The target is an RNA polymerase sigma factor 70 region 4 type 2 domain-containing protein from Sphingobium phenoxybenzoativorans.

Target sequence: MSRPPHPALTPERLEQALGSIDPTSARVFHLHAVEGHDYGAISRITGLSMQEVERHLAKALAALARALEDPSS

Starting antibody Fv, numbered sequentially along each chain: VH: EVQLQQSGTVLARPGASVKMSCEASGYSFTRNLIHWLKKRPGQGLEWIGTIVPALGKTSYNQRFKGKAKLTAVTSTSTAYMELSSLTNEDSAVYYCTRDYFSEDVPFYMDYWGQGTTLTVSS VL: DIQMTQTTSSLSASLGDRVTISCRASQDDGAMFTWYQQKPDGTVKLLIYYASNLQSGVPSRFSGSGSGTDYSLTISNLEQEDVANYFCQQRDFFKLTFGGGTKLEIK

The predicted pose of the binder on its target:
């Protein structure tokens, strides 16, 4: 009768979404979300500017949002 | 047109809990972030926390951990904040804001709710 | 945590004036400063991002500058519609930090 709910975010869907983006964005996301580094620390670790760090985090977040809205891919 | 419609004024007693809402319209709720901010008279804005509706993921200011709980219901495009164990220090105006993001522009808060006033009195 | 300070809470100026509103961060934030305008009716607009980039649709009489810990917003040729509260903001992804605001009035 009702449509099934959107699939919940699982570790597998997270890994798939992040694996589909460029390696730099995935690395920046890992440094922030898993290792807890702030923009300044990530900038020092990667050699990217803080503005570039922010753009890579935005790319990663956008990929995650797209993955959850399209459960068939 | 993007809108964030917040729930109405709340009068509460110390020790109670309140849950306020922020209903979004005019954009893709799951492609954006919602921040919650506190504004007391004579003070600047204070960040309470952020929810990523697409993930159900929350991030809190340490000062509000245990005080605030953020949730979102994607089917109704509504974000919620529950404040618990209320004291006079919780009396404030609370804003929800949309944080737009894309691969080409920085994050910024482009739309703000009208605010919900909470008054805690004995 | 980074703290943002706007030492001037209220500023009064005349039409046509050039005014400068200052914001100081407790730590060097790599020019991640954003400036917002909050009108008396409560609406908020982004003016400047990354310290000096003018947002599309914002009049060119607004400009931002600064580096290190000291940043400023300049409004040239002040107009009546510029009556507003101006506040700076810095972020580390979701973590947001705000200045206390500077209310601009026309005398």
């Amino acid at each position: 009768m009702s449509r099934p709910p959107h699939p919940a975010l699982t570790p597998e869907r997270l890994e798939q979404a992040l694996g589909s983006i460029d390696p730099t964005s995935a690395r920046v996301f890992h440094l922030h979300a898993v290792e807890g580094h702030d923009y300044g620390a990530i900038s020092r670790i990667t050699g990217l500017s803080m503005q570039e760090v922010e753009r890579h985090l935005a790319k990663a977040l956008a990929a995650l949002a797209r993955a959850l809205e399209d459960p068939s891919s | 047109e993007v809108q964030l419609q917040q729930s109405g004024t709340v009068l509460a007693r110390p020790g109670a809990s309140v849950k306020m809402s922020c209903e979004a319209s005019g954009y893709s709720f799951t492609r954006n972030l919602i921040h919650w901010l506190k504004k007391r008279p004579g003070q600047g804005l204070e960040w309470i926390g952020t929810i990523v509706p697409a993930l159900g993921k929350t991030s809190y200011n340490q000062r509000f951990k245990g005080k605030a709980k953020l949730t979102a219901v994607t089917s109704t495009s509504t974000a919620y904040m529950e404040l618990s164990s209320l004291t006079n220090e919780d009396s404030a105006v609370y804003y929800c804001t949309r944080d737009y993001f894309s691969e080409d522009v920085p994050f910024y808060m482009d739309y703000w709710g009208q605010g919900t006033t909470l008054t805690v009195s004995s | 945590d980074i703290q943002m300070t706007q030492t001037t809470s209220s500023l009064s100026a005349s039409l046509g004036d050039r005014v400068t509103i200052s914001c100081r961060a407790s730590q060097d934030d790599g020019a991640m400063f954003t400036w917002y305008q909050q009108k008396p009716d409560g609406t908020v607009k982004l003016l400047i991002y990354y310290a000096s980039n003018l947002q599309s649709g914002v009049p060119s009489r607004f400009s931002g500058s600064g580096s290190g810990t000291d940043y400023s917003l300049t409004i040239s040729n002040l107009e009546q519609e510029d009556v507003a509260n101006y506040f700076c903001q810095q972020r580390d992804f979701f973590k947001l930090t705000f200045g206390g605001g500077t209310k601009l009035e026309i005398k």

All structures and binding changes here are computer predictions, not laboratory measurements.

The first round makes light M32I/R91K. Light Met32 lies against target Tyr39, Met50, Gln51 and Glu54, and light Arg91 forms a salt bridge with that glutamate. The modelled interface deteriorates, so the starting design remains the running best, on which each round builds. Lysine keeps the bridge, but isoleucine loses Gln51 and Glu54, which may explain the drop.

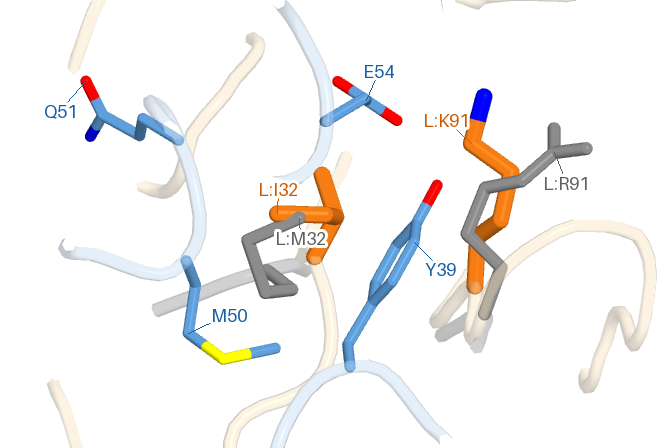
Light M32I/R91K beside target Tyr39, Met50, Gln51 and Glu54, with old side chains gray, new ones orange and target residues blue. Each close-up shows one of several predicted models, with close polar atoms joined by dashes; a bond that most other predictions lack is treated as absent in the text.

Round 2 combines heavy A54V/P106N/F107N with light M32Y. Heavy Ala54 touches target Ala65, heavy Pro106 grazes target Glu54, and heavy Phe107 covers target Glu54, Ala58 and Leu61. Predicted affinity is far lower, and the antibody cannot be placed reliably. Losing the phenyl ring or crowding light position 32 could be responsible.

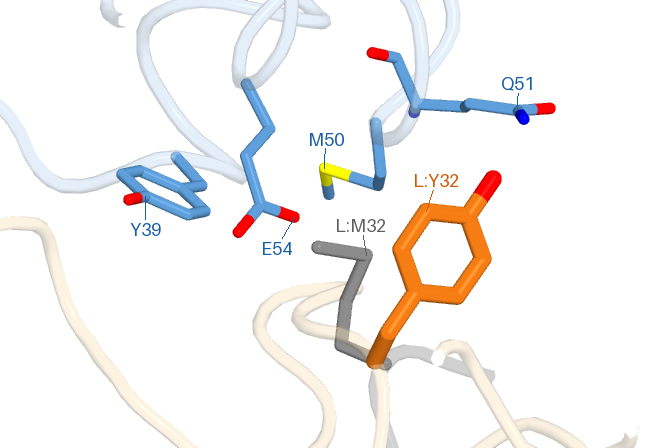
Light M32Y near target Tyr39, Met50, Gln51 and Glu54.

Heavy V105N/F107E follows in round 3, replacing that same ring and a valine that skims target Arg55. The pair is predicted to be severely damaging. No dependable binding arrangement emerges, plausibly because a carboxylate suits neither target Leu61 nor the like-charged Glu54.

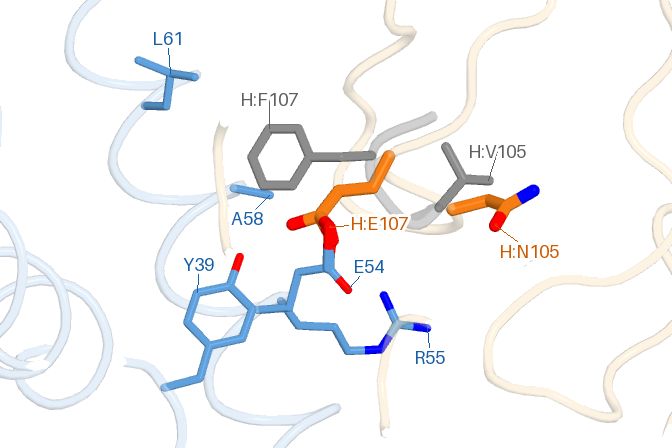
Heavy V105N/F107E with target Glu54, Arg55, Ala58 and Leu61.

Round 4 tries heavy A54V/F101I/D104V/F107Y. Besides revisiting heavy Ala54 and Phe107, it changes heavy Phe101, which rests on target Leu61 and Ala62, and heavy Asp104, linked to target Arg55 by a backbone hydrogen bond. The variant underperforms badly in silico, leaving its placement uncertain. Altering both CDR-H3 rings may disrupt the fit around Leu61, although no single mutation can be blamed.

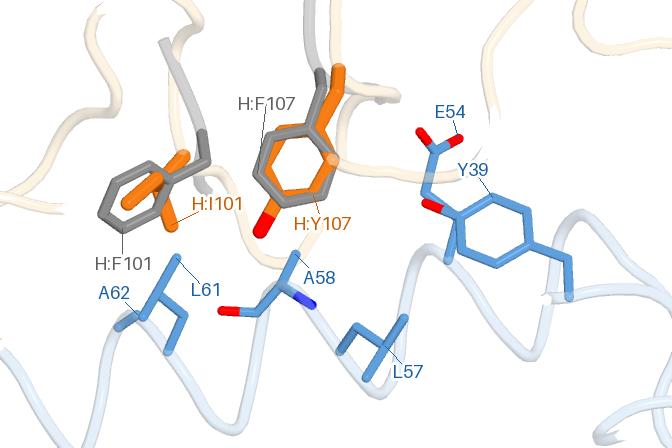
Heavy F101I/F107Y around target Ala58, Leu61 and Ala62.

In round 5, light Y50N/R91W addresses two partners of target Glu54: the salt-bridging arginine and a hydrogen-bonding tyrosine that also touches target Gln51. The modelled interface deteriorates sharply, with no trustworthy geometry. Tryptophan may be too bulky here, and the glutamate may suffer from losing both partners together.

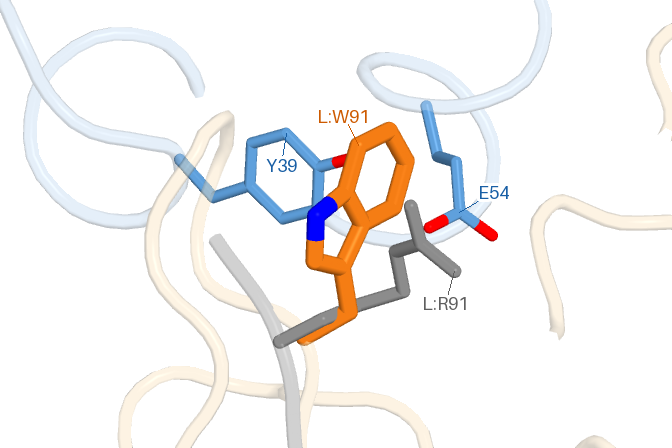
Light R91W overlaid on the earlier design's pose, near target Tyr39 and Glu54.

Round 6 brings heavy L55I/F107G. Heavy Leu55 nestles among target Leu9, Leu64 and Leu68, while heavy Phe107 sits over target Ala58 and Leu61. Predicted affinity is much lower, and the complex is again unresolved. Every replacement of heavy Phe107 has accompanied a large loss, suggesting an anchor, though none was tested alone.

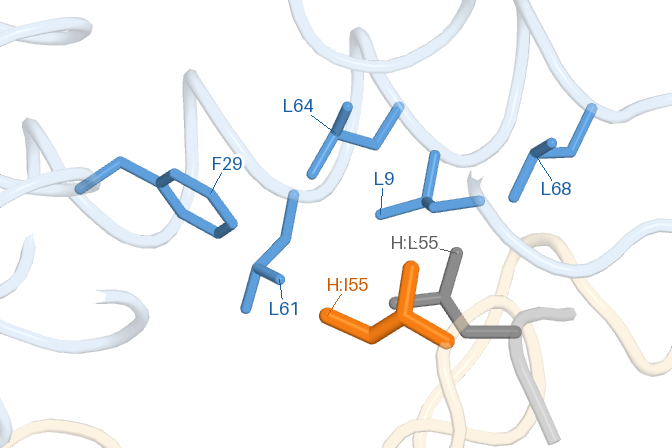
Heavy L55I among target Leu9, Phe29, Leu61, Leu64 and Leu68.

Round 7 pairs heavy T30Y with light Y50T. The old threonine hydrogen-bonds to target Glu69, and the old tyrosine to target Glu54. The pair is predicted to be tolerated, without displacing the running best. Heavy Tyr30 lies against target His6 and Glu69, light Thr50 only brushes target Gln51, and heavy Phe107 gains target Leu57. Added packing may offset the lost hydrogen bonds.

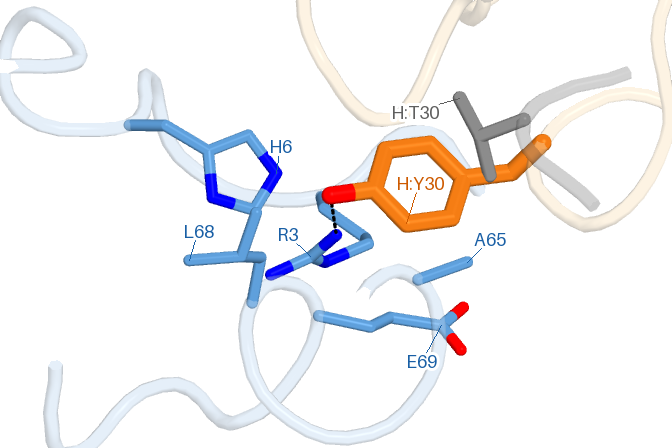
Heavy T30Y near target His6 and Glu69.

Heavy T30L joins light D29I/A31N/M32I in round 8. Alongside the Glu69-bonded heavy Thr30 and the broadly packed light Met32, it changes light Asp29 and Ala31, which graze target Met50 and Gln51 respectively. The modelled interface improves, and all four mutations enter the running best. Heavy Leu30 leans on target Glu69, light Ile32 holds target Tyr39, Met50 and Gln51, and light Ile29 and Asn31 remain peripheral. Removing a charge near the hydrophobic Met50 might help, but the contacts offer no clear explanation.

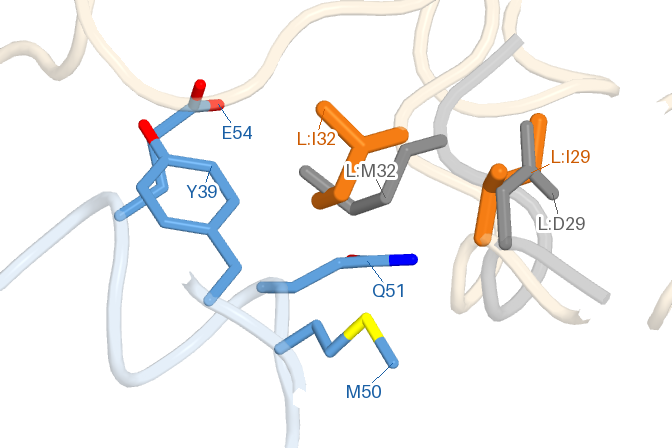
Light D29I/M32I beside target Tyr39, Met50, Gln51 and Glu54.

Round 9 makes heavy L30I/F101E and light N31T/R91K. Heavy Phe101 now spans target Leu61, Ala62 and Ala65, while the other three residues meet target Glu69, Gln51 and Glu54 respectively. The combination underperforms in silico. Light Thr31 gains a hydrogen bond to Gln51 and light Lys91 keeps the bridge, but heavy Ser28 loses its bond to Glu69, and heavy Glu101 scarcely reaches the target. A charge probably serves this nonpolar patch poorly.

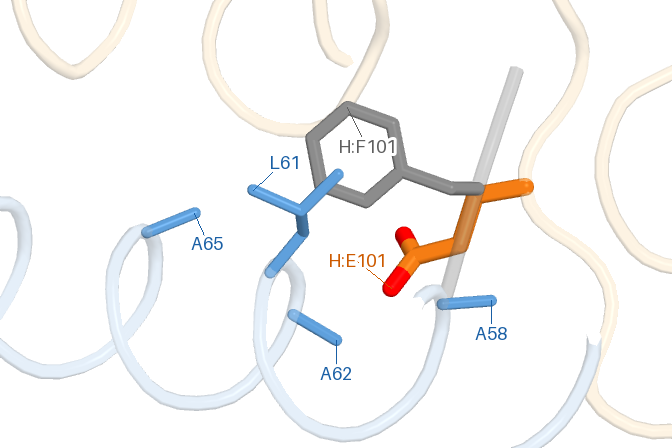
Heavy F101E facing target Ala58, Leu61, Ala62 and Ala65.

Round 10 introduces heavy L30R/S102A/E103L with light I32Y. Heavy Leu30 meets target Glu69, heavy Ser102 skims target Ala58, Lys59 and Ala62, heavy Glu103 touches Ala62, and light Ile32 sits by target Tyr39 and Met50. The set is predicted to be highly damaging, and no reliable complex results. As in round 2, tyrosine may overfill light position 32, though other mutations cloud both cases.

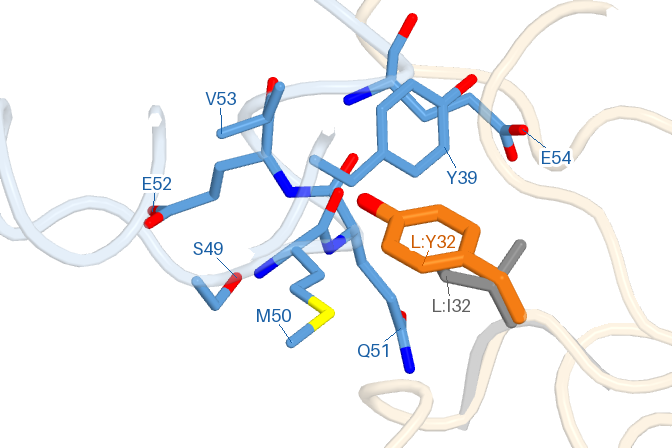
Light I32Y overlaid on the earlier design's pose, near target Tyr39, Met50, Gln51 and Glu54.

In round 11, heavy S102A accompanies light I32M/R91H/F93L. The newly varied residue, light Phe93, contacts target His32, Tyr39 and Leu57, with a backbone hydrogen bond to Tyr39. Predicted affinity is lower. Light Met32 regains target Glu54, but light His91 offers it a hydrogen bond instead of a salt bridge, and light Leu93 loses His32 and the backbone bond. These losses, with several heavy-chain contacts, probably outweigh the gains.

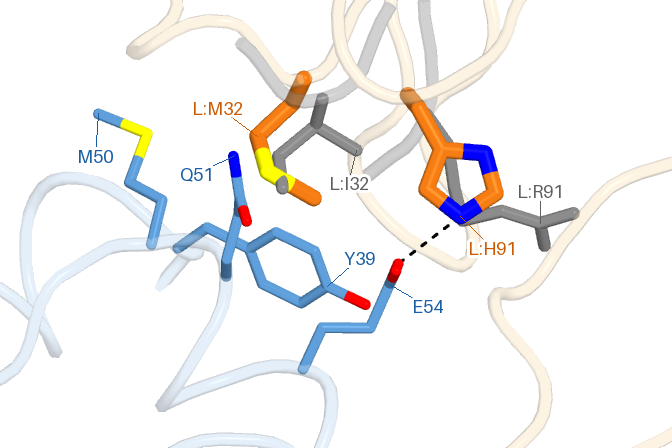
Light I32M/R91H by target Tyr39, Met50, Gln51 and Glu54.

Round 12 tests heavy F101L with light I29H, changing the ring over target Leu61, Ala62 and Ala65 and an isoleucine at the edge of target Met50. The modelled interface is essentially unchanged, and the running best stands. Heavy Leu101 retains Leu61 and Ala62, while light His29 settles against target Tyr39 and Met50. Aromaticity seems optional at heavy position 101, although the histidine could mask a cost.

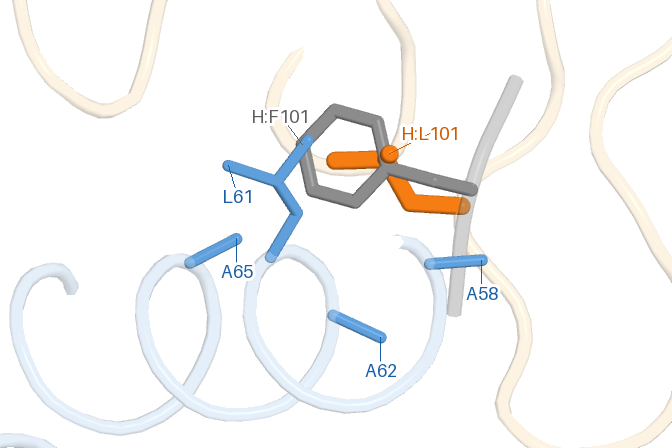
Heavy F101L over target Ala58, Leu61, Ala62 and Ala65.

Heavy L30V/S102A and light D28V/F93W make up round 13. Light Asp28 has only glancing contact with target Met50, whereas light Phe93 is well seated against target His32, Tyr39 and Leu57. The heavy residues still face target Glu69 and Ala62. This variant underperforms in silico. Yet light Trp93 keeps its neighbors, adds target Leu61 and hydrogen-bonds to His32, so the contacts do not explain the result.

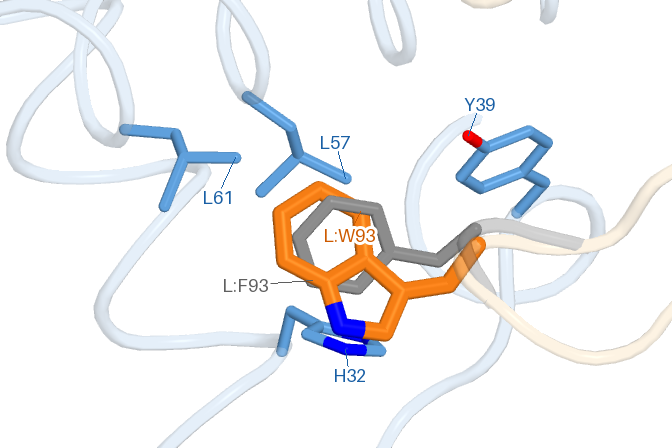
Light F93W with target His32, Tyr39, Leu57 and Leu61.

Round 14 combines heavy A54V, where alanine touches target Ala65, with light R91K, where arginine bridges to target Glu54. The pair is predicted to be advantageous and joins the running best. Heavy Val54 reaches target Leu61, Leu64 and Ala65, heavy Leu55 shifts toward target Phe29, and light Lys91 loses the bridge. Fuller hydrophobic packing is the likeliest reason. Both mutations appeared earlier in losing combinations, so their context evidently matters.

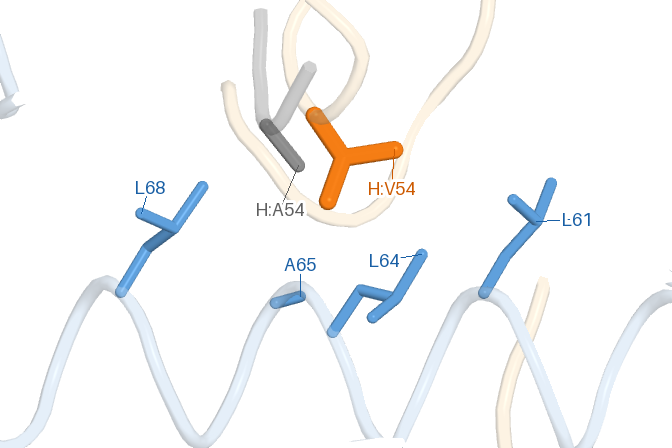
Heavy A54V beside target Leu61, Leu64, Ala65 and Leu68.

Round 15 makes heavy L33M/L55V/V105Y with light F93R. Heavy Leu33 and Val105 graze target Leu61 and Ala58 respectively, heavy Leu55 contacts target Phe29 and Leu61, and light Phe93 meets target His32, Tyr39 and Leu61. The modelled interface deteriorates. Heavy Val55 no longer reaches Leu61, and light Arg93 abandons Tyr39 for target Gly36, His37 and Asp38. Its hydrogen bond to the Gly36 backbone apparently cannot replace the lost packing.

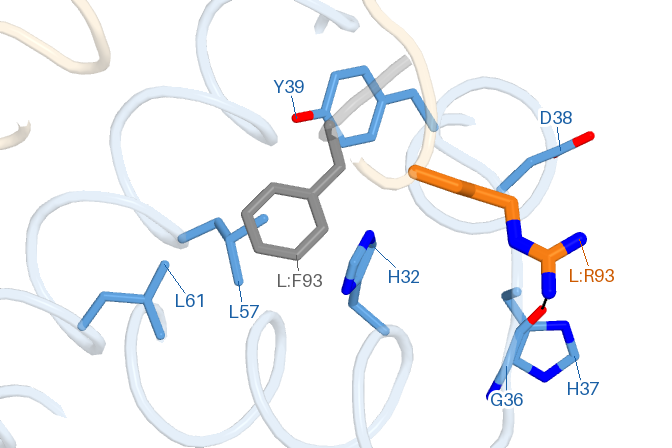
Light F93R near target His32, Gly36, His37, Asp38 and Tyr39.

In round 16, heavy V54I and light N31L replace the valine against target Leu61, Leu64 and Ala65 and an asparagine skimming target Gln51. Predicted affinity is lower. Heavy Ile54 trades Leu61 for target Leu68, and light Leu31 presses on Gln51. Isoleucine may be too large for the valine's seat, or leucine may suit the polar glutamine poorly.

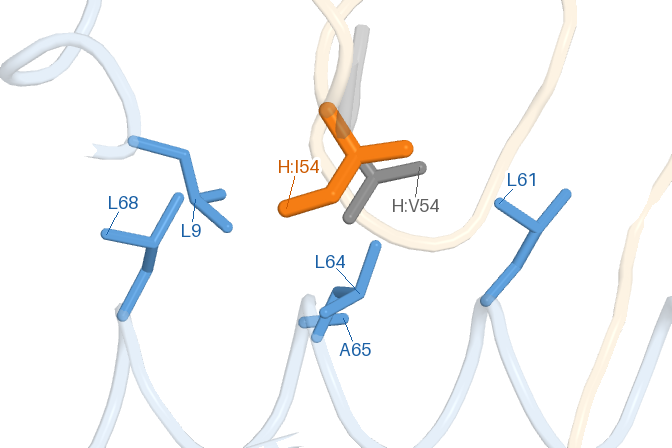
Heavy V54I among target Leu61, Leu64, Ala65 and Leu68.

Round 17 tries heavy L30G/R31K/S102W with light F94Y. Heavy Leu30 now touches target His6, and heavy Arg31 rests on target Ala65 while bridging to target Glu69. Heavy Ser102 and light Phe94 make only faint contacts. The variant underperforms markedly in silico. The His6 contact and Glu69 bridge vanish, and heavy Val54 slips off target Leu61 and Leu64, suggesting that CDR-H1 helps hold the neighboring loop in place.

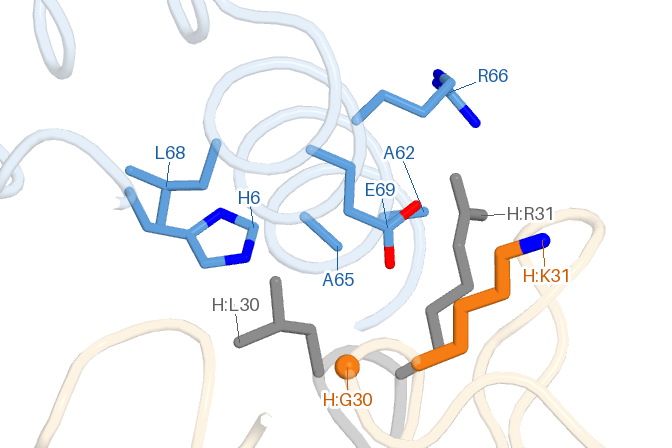
Heavy L30G/R31K near target His6, Ala65 and Glu69.

Round 18 joins heavy S102D/E103D/Y108L to light K91R. Heavy Glu103 touches target Ala62 and bridges to target Arg66. Heavy Ser102 and light Lys91 only brush the target, and heavy Tyr108 has no stable contact. The set is predicted to be tolerated and is not carried forward. Heavy Asp103 keeps its bridge, while light Arg91 and heavy Asp104 gain bridges to target Glu54 and Arg55. Lost packing, including heavy Val54 against target Leu61, may cancel the benefit.

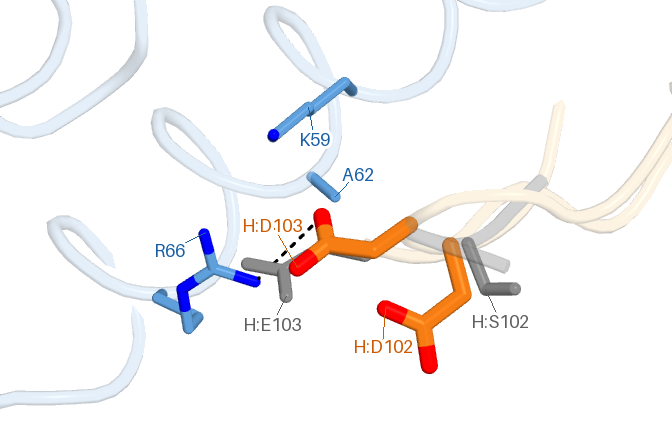
Heavy S102D/E103D near target Lys59, Ala62 and Arg66.

The best design overall comes from round 14 and carries heavy T30L/A54V and light D29I/A31N/M32I/R91K. It far outperforms the start in silico, though its modelled interface is only moderately certain.

Final sequence: VH: EVQLQQSGTVLARPGASVKMSCEASGYSFLRNLIHWLKKRPGQGLEWIGTIVPVLGKTSYNQRFKGKAKLTAVTSTSTAYMELSSLTNEDSAVYYCTRDYFSEDVPFYMDYWGQGTTLTVSS VL: DIQMTQTTSSLSASLGDRVTISCRASQDIGNIFTWYQQKPDGTVKLLIYYASNLQSGVPSRFSGSGSGTDYSLTISNLEQEDVANYFCQQKDFFKLTFGGGTKLEIK

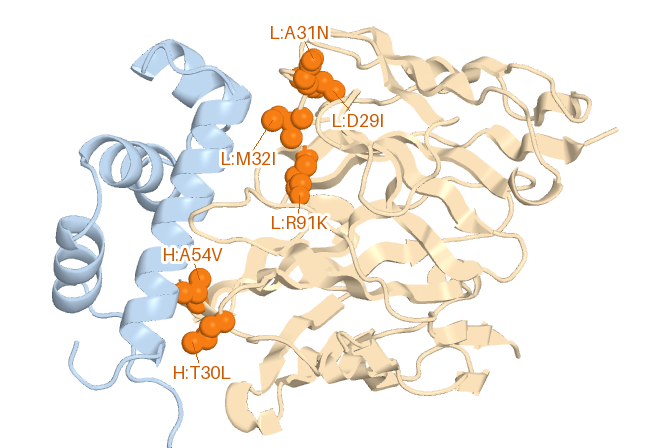
The final complex, with the target pale blue, the antibody pale orange and side chains that differ from the start as orange spheres.

For this target, the predictions favor close hydrophobic coverage of the helix face from target Leu57 to Ala65, especially Leu61. That means phenylalanine at heavy 107, phenylalanine or leucine at heavy 101, valine at heavy 54 and leucine at heavy 55. Around target Tyr39, they favor phenylalanine at light 93 and a medium-sized nonpolar residue such as isoleucine at light 32. At the rim, they favor heavy Arg31 opposite target Glu69 and an acid at heavy 103 opposite target Arg66. Light 91 accepts lysine or arginine, and its salt bridge appears dispensable.

The predictions argue against replacing heavy Phe107 or light Phe93, putting charge on the nonpolar face, placing large rings at light 32 or 91, and stripping CDR-H1 of its contacts. Because mutations always came in groups, each of these preferences remains an inference.